The starting design was a 122-residue nanobody modelled against the FAD assembly factor SdhE from Burkholderiales. All structures and binding outcomes described here were computed predictions; none was measured experimentally.

Target sequence: MTPPAAPSALPPQGGAPSGPAEPDPRRLLGSTDLSRLKWRCRRGLLENDLFIERFFQRHEASLTNRHADGMAVLMDLADNDLLDLLLCRREPEGELHRPEVIEVLGMLRARPPASAPAAP

Starting design: QVQLVESGGGLVQAGASLRLSCAASGSLAGAKILIVGWYRQAPGKQRELVAAISSAGGRTNYADSVKGRFTISRDRAKNMVYLQMNSLKPEDTAVYYCNFILEEDDELYDSWGQGTQVTVSS

Computed backbone of the complex, before any changes:
């Protein structure tokens, strides 16, 4: 009988679909996922909606899975907490101090994350 | 540079009414007012939104605790914002702040007044 070549050299279980729902964070959102994100981001608080509408107008064509992850964290906040972050009244701390959150927060704040907080 | 000054606070008994005013002065050159709001902060508590109104469309938001009792309005010609507070309760005791959200050069920011004290005694 042919010796069964041990599948030790076979593709590791990395080829196994252990995380088929773990999308590439850099991949652009498909239209379904984009629509779902936009729906989830509708909060009803006037001030937050102002920032969110502007965010999608500027960025929706370039949003990735990583952006959606960061947005989801921000959208779980209470409306007043989210607004304080959007208006730069507070900076992200603790569980909010994550690269994907910081990135989308900068995008929401209506300008590219500039450098230092230089006064006029 | 927009400057905001609140007025109309005071000491009143429960059930009374007060009307807060917020005057915007200074330069608005290049800045567009998008949202005007009133916040309040009681001692030892976080500042909370009371009411807001959009500059363009008359959309309003109210905190649940003041709905039906408070009314936000604005006089666009005078750059004034008002908060009519009816049926005041001791729980409404706080410093009330006016807040404008502005857009300038594609950037959003806010400006705050110094606050006016409202005290409601039982």
């Amino acid at each position: 009988m042919t010796p069964p070549a041990a599948p030790s050299a076979l593709p590791p279980q990395g080829g196994a679909p252990s995380g088929p729902a773990e999308p590439d964070p850099r991949r652009l959102l498909g239209s379904t996922d984009l629509s779902r994100l936009k729906w989830r981001c509708r909060r009803g608080l006037l001030e937050n909606d102002l920032f969110i509408e502007r965010f999608f107008q500027r960025h929706e064509a370039s949003l990735t899975n990583r952006h959606a992850d960061g947005m989801a964290v921000l959208m779980d906040l209470a409306d007043n907490d989210l607004l304080d972050l959007l208006l730069c009244r507070r900076e992200p701390e603790g569980e909010l101090h994550r690269p994907e959150v910081i990135e989308v927060l900068g995008m929401l704040r209506a300008r590219p994350p500039a450098s230092a907080p230089a006064a006029p | 540079q927009v400057q905001l000054v609140e007025s109309g606070g005071g000491l009143v008994q429960a059930g009374a009414s007060l009307r807060l005013s917020c005057a915007a002065s200074g330069s608005l050159a290049g800045a567009k007012i998008l949202i005007v709001g009133w916040y309040r902060q009681a001692p030892g508590k976080q500042r909370e939104l009371v009411a807001a109104i959009s500059s363009a469309g008359g959309r309003t938001n109210y905190a649940d605790s003041v709905k039906g009792r408070f009314t936000i309005s604005r006089d666009r010609a005078k750059n004034m914002v008002y908060l009519q507070m009816n049926s005041l309760k001791p729980e409404d005791t706080a410093v009330y702040y006016c807040n404008f959200i502005l857009e300038e050069d594609d950037e959003l920011y806010d400006s705050w007044g110094q606050g006016t004290q409202v005290t409601v005694s039982s």

Residues were numbered sequentially along each chain, without an antibody numbering scheme. The binder's L34 and I35 (CDR1) and I101 and L108 (CDR3) covered a largely hydrophobic, helical patch that included target L46, L50, F51 and L87. CDR2 lay against target G44 to L46, while the acidic CDR3 residues E103, D106 and D110 paired with target R54, R58 and R89, respectively. Each step modified the incumbent, the best design up to that point.

## Step 1: D106R

In the computational screen, D106R was predicted to weaken binding. D106 had formed a salt bridge with target R58 and a backbone hydrogen bond to target R54. The variant could not be placed reliably, plausibly because these arginines repelled the new positive charge.

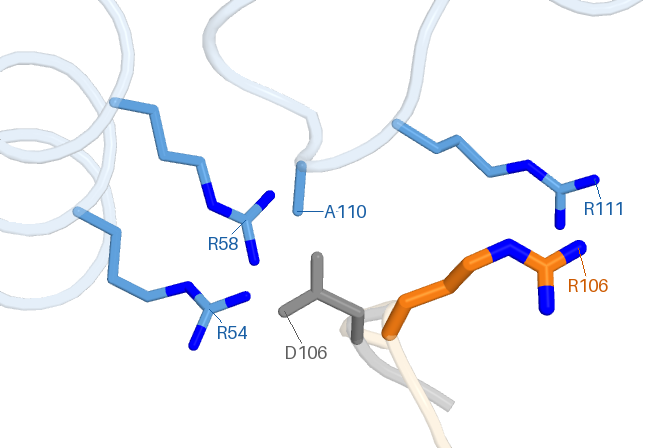
D106R overlaid on the earlier pose, with the old side chain in gray, the new in orange, and target R54, R58, A110 and R111 in blue. Only one of the repeated predictions is pictured each time, with dashes for its possible hydrogen bonds; the text goes by what most predictions agree on, which may be fewer bonds.

## Step 2: L34W and I101V

Against the incumbent, L34W with I101V gave weaker predicted binding. L34 had rested on target L50, and I101 on target E47 and L87. No dependable pose emerged; either the bulky indole or the shorter valine could have disturbed this packing.

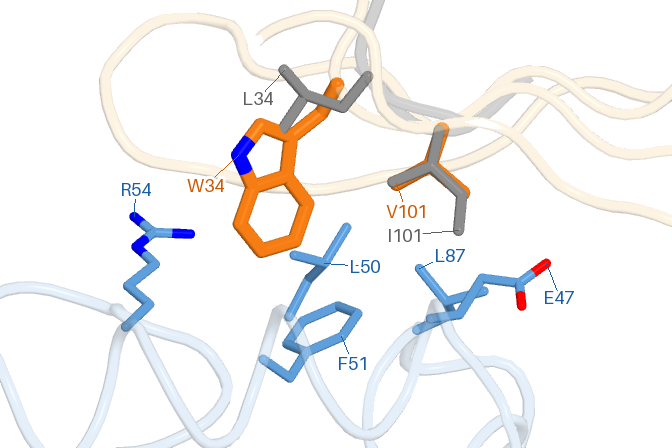
L34W and I101V with target E47, L50, F51, R54 and L87.

## Step 3: N61L

N61L rendered the binder less potent in the model. In CDR2, N61 had hydrogen-bonded to the backbone of target G44 and L46 and lain against target L45 and L46. A leucine side chain cannot make such bonds, which may explain why the variant's placement was uncertain.

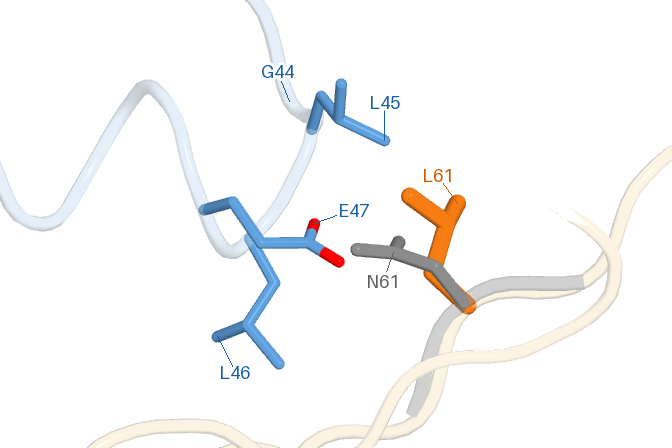
N61L overlaid on the earlier pose, beside target G44, L45, L46 and E47.

## Step 4: S54F and E103V

When S54F and E103V were applied, predicted binding went down. Binder S54 (CDR2) had contacted target L46, and E103 had paired with target R54. The variant lacked a well-defined pose, and crowding by phenylalanine could not be distinguished from loss of the charge.

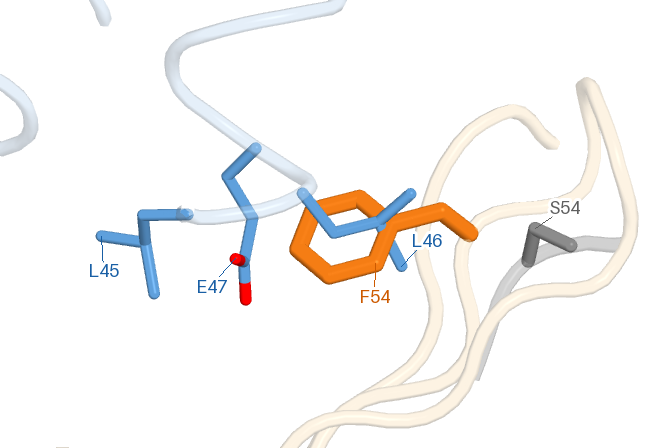
S54F overlaid on the earlier pose, beside target L45, L46 and E47.

## Step 5: I35F, I101L and D110T

With I35F, I101L and D110T, the predicted advantage lay with the incumbent. I35 had nestled among target L46, E47 and L50, I101 had met target E47 and L87, and D110 had contacted target L87 and R89. No reliable complex was obtained; reshaping the central packing was a possible cause, but no substitution was isolated.

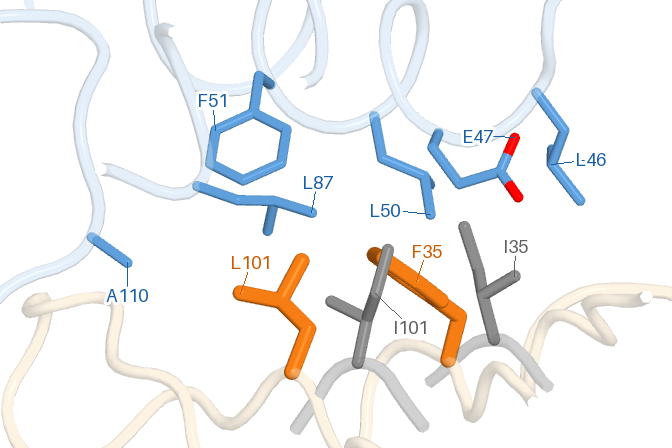
I35F and I101L with target L46, E47, L50, F51 and L87.

## Step 6: I35G, D106E and L108V

The combination of I35G, D106E and L108V was predicted to weaken binding. D106E preserved the charge that had faced target R58, but I35G removed a central side chain, and L108V shortened one that had covered target L50, F51 and R54. The pose was unresolved, perhaps through loss of hydrophobic surface.

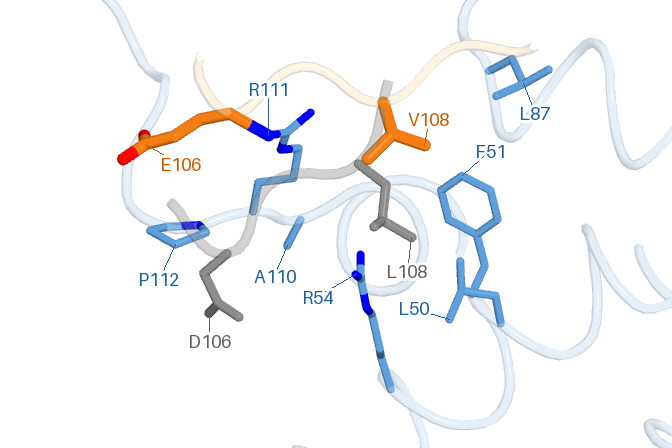
L108V and D106E with target residues including L50, F51, R54 and R111.

## Step 7: L34T, D106Y and L108N

Relative to the incumbent, L34T, D106Y and L108N gave weaker computed binding. Polar residues replaced the leucines on target L50, and the acid facing target R58 was removed. Any of these could have contributed, and the variant had no trustworthy pose.

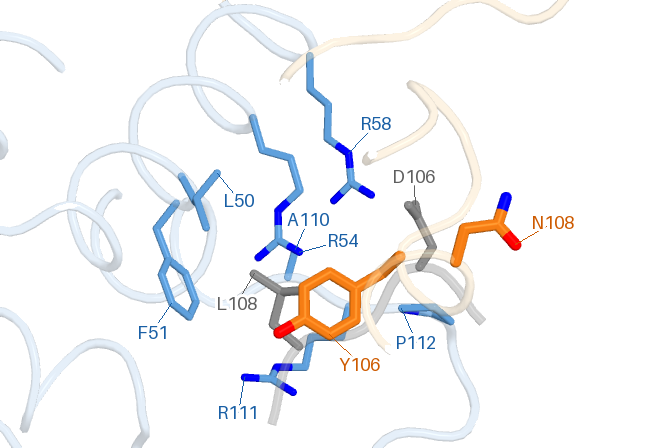
D106Y and L108N with target residues including L50, F51, R54 and R58.

## Step 8: L34M

L34M rendered the binder more potent in the model, and the variant became the incumbent. Like leucine, M34 lay against target L50. Its flexible, unbranched chain may have fitted better, although the contacts themselves did not explain the gain.

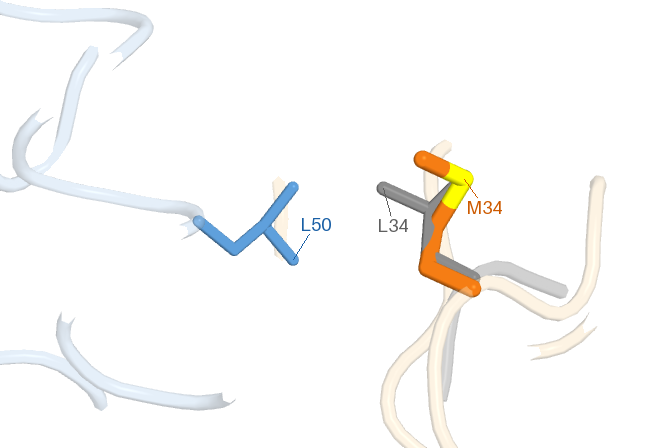
L34M beside target L50.

## Step 9: R59W

When R59W was applied, predicted binding fell sharply. In CDR2, R59 had leaned on target L46 and formed a salt bridge with target D49. The variant could not be positioned with confidence, suggesting that a rigid, neutral ring was a poor replacement for the flexible, charged chain.

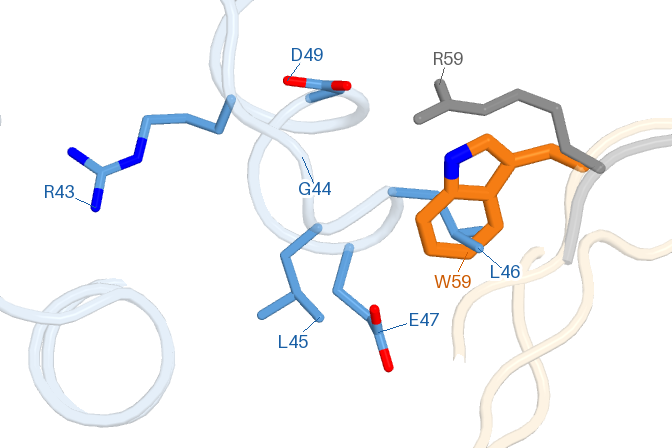
R59W overlaid on the earlier pose, with target residues including L46 and D49.

## Step 10: E103V and D106Q

With E103V and D106Q, the predicted advantage went to the incumbent by a wide margin. These substitutions neutralized the acids paired with target R54 and R58, and no credible pose remained. Lost charge complementarity was a likely contributor.

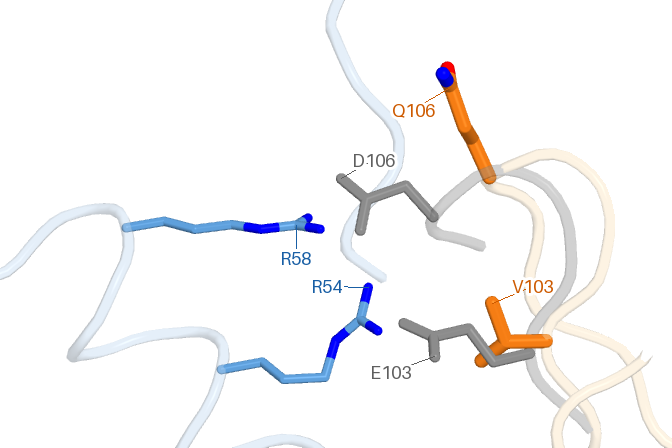
D106Q and E103V overlaid on the earlier pose, beside target R54 and R58.

## Step 11: D106A

D106A was predicted to weaken binding greatly. In the incumbent, D106 had made backbone hydrogen bonds to target R54 and R58 and a salt bridge with the latter. Removing the carboxylate alone left the binding mode uncertain, implying that aspartate helped anchor CDR3.

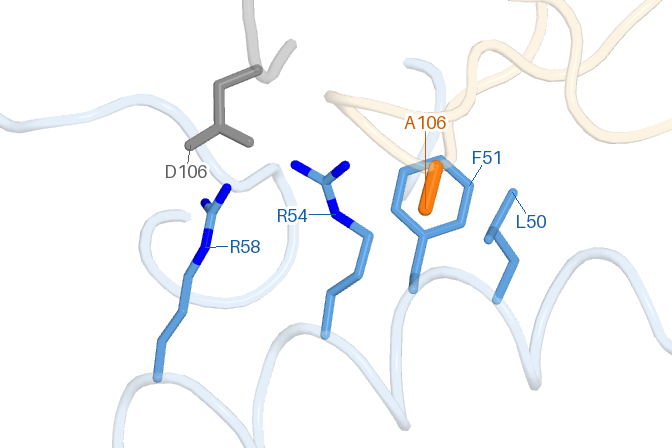
D106A overlaid on the earlier pose, with target L50, F51, R54 and R58.

## Step 12: D106G, L108N and Y109K

Against the incumbent, D106G, L108N and Y109K gave far weaker predicted binding. Y109 had only grazed target L87, whereas L108 had covered target L50, F51 and R54. No reliable pose was found. Given step 11, losing D106 might have sufficed, but the effects were not separated.

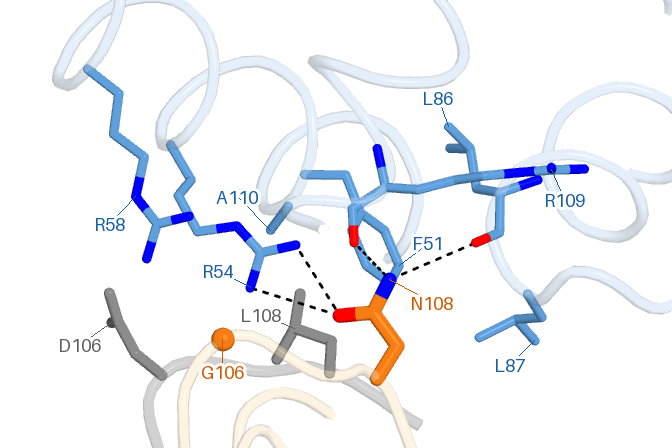
L108N and D106G with target residues including F51, R54, R58 and L87.

## Step 13: E104Y and D110A

E104Y with D110A rendered the binder far more potent in the model, and both were carried forward. In CDR3, E104 had lacked a consistent partner, whereas Y104 rested on target P117. Binder A110 gave up the salt bridge with target R89 and only brushed target L87 and target A110.

Elsewhere, binder Q46 gained a hydrogen bond to target D84, binder L49 a backbone hydrogen bond to target N80, and I101 a contact with target F51, while R59 lost its salt bridge with target D49. These scattered changes suggested that the binder had resettled, but neither substitution could be credited alone.

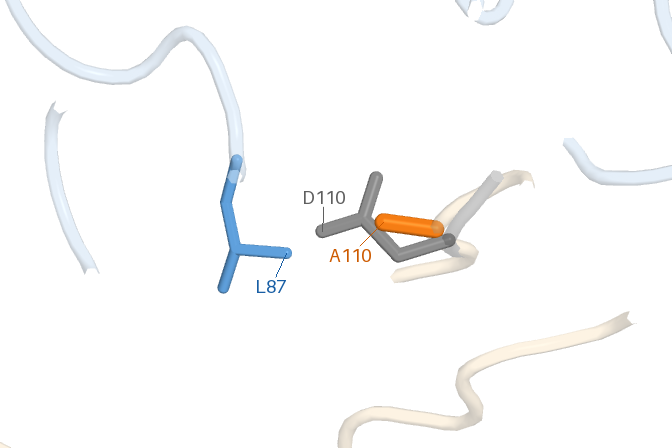
D110A beside target L87, with the old binder overlaid on the new pose.

## Step 14: S54R

When S54R was applied, predicted binding went down. The serine had made only marginal contact with target L46, and the arginine formed a salt bridge with target E53. That added contact did not explain the decline, although exposed ion pairs often fail to repay their desolvation cost.

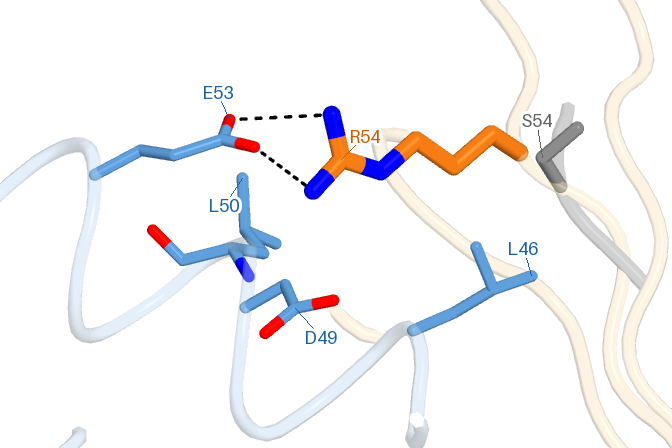
S54R with target L46, D49, L50 and E53.

## Step 15: K32I and S54R

With K32I and S54R, the incumbent held the predicted advantage. Position 32 (CDR1) made no persistent target contact before or after, and binder R54 again paired with target E53. N61 lost its packing against target L45 and its hydrogen bond to the target L46 backbone, a possible source of the decline.

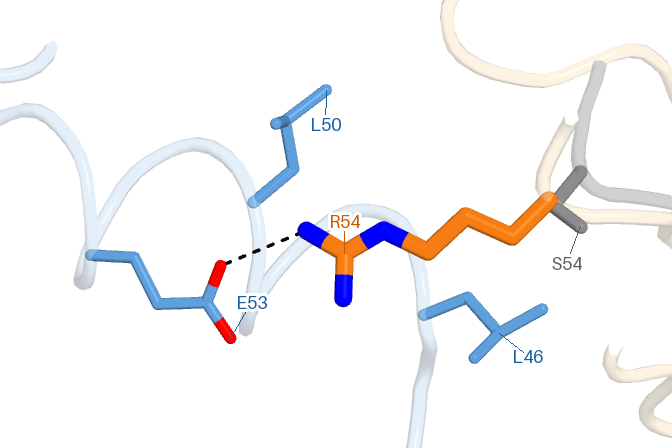
S54R with target L46, L50 and E53.

## Step 16: V36M, S54R and G57D

Together, V36M, S54R and G57D were predicted to strengthen binding and were retained. Positions 36 (CDR1) and 57 (CDR2) had no stable target contact in either design. Binder R54 now lay against target L46 instead of pairing with target E53, and binder L49 lost its hydrogen bond to target N80. Because S54R alone had been unfavorable, one or both companions presumably helped, perhaps by shaping the loops.

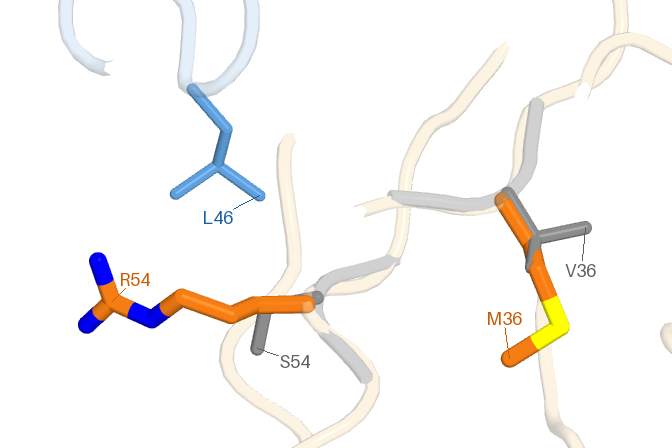
S54R and V36M with target L46.

## Final design and target preferences

The best design came from step 16 and carried L34M, V36M, S54R, G57D, E104Y and D110A. Its predicted binding was far better than that of the starting design, and its interface was modelled with moderate confidence.

Final design: QVQLVESGGGLVQAGASLRLSCAASGSLAGAKIMIMGWYRQAPGKQRELVAAIRSADGRTNYADSVKGRFTISRDRAKNMVYLQMNSLKPEDTAVYYCNFILEYDDELYASWGQGTQVTVSS

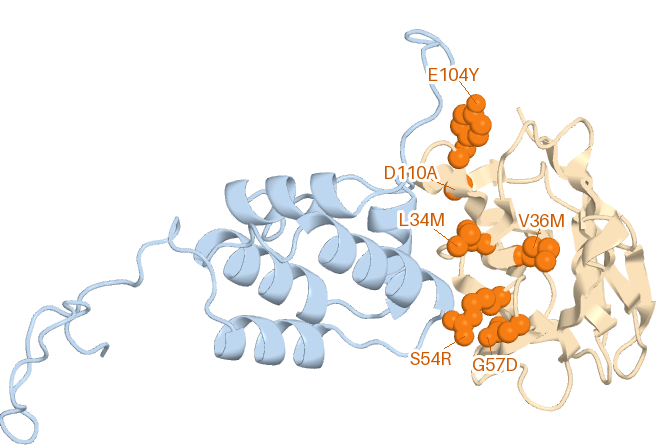
The final complex, with the target in pale blue, the binder in pale orange, and side chains that differ from the start as orange spheres.

The predictions favored aliphatic side chains at binder M34, I35, I101 and L108 over target L46, L50, F51 and L87, flanked by framework Y39 on target L83 and W112 on target L87 and R89. In CDR2, they favored N61 for bonding to the target backbone and R59 for lying along target L46. Near the target's arginines they favored acids: in the final model, D106 kept its backbone hydrogen bond to target R54, while E107 paired with target R58. Not every salt bridge was needed, since D110A was favored together with E104Y, although Y104 was not among the final contacts.

The predictions disfavored every variant that replaced D106, as well as N61L, R59W, and S54R without its step 16 companions. They also argued against aromatic, shortened or polar replacements in the aliphatic center, with the caveat that these were tested only in combination.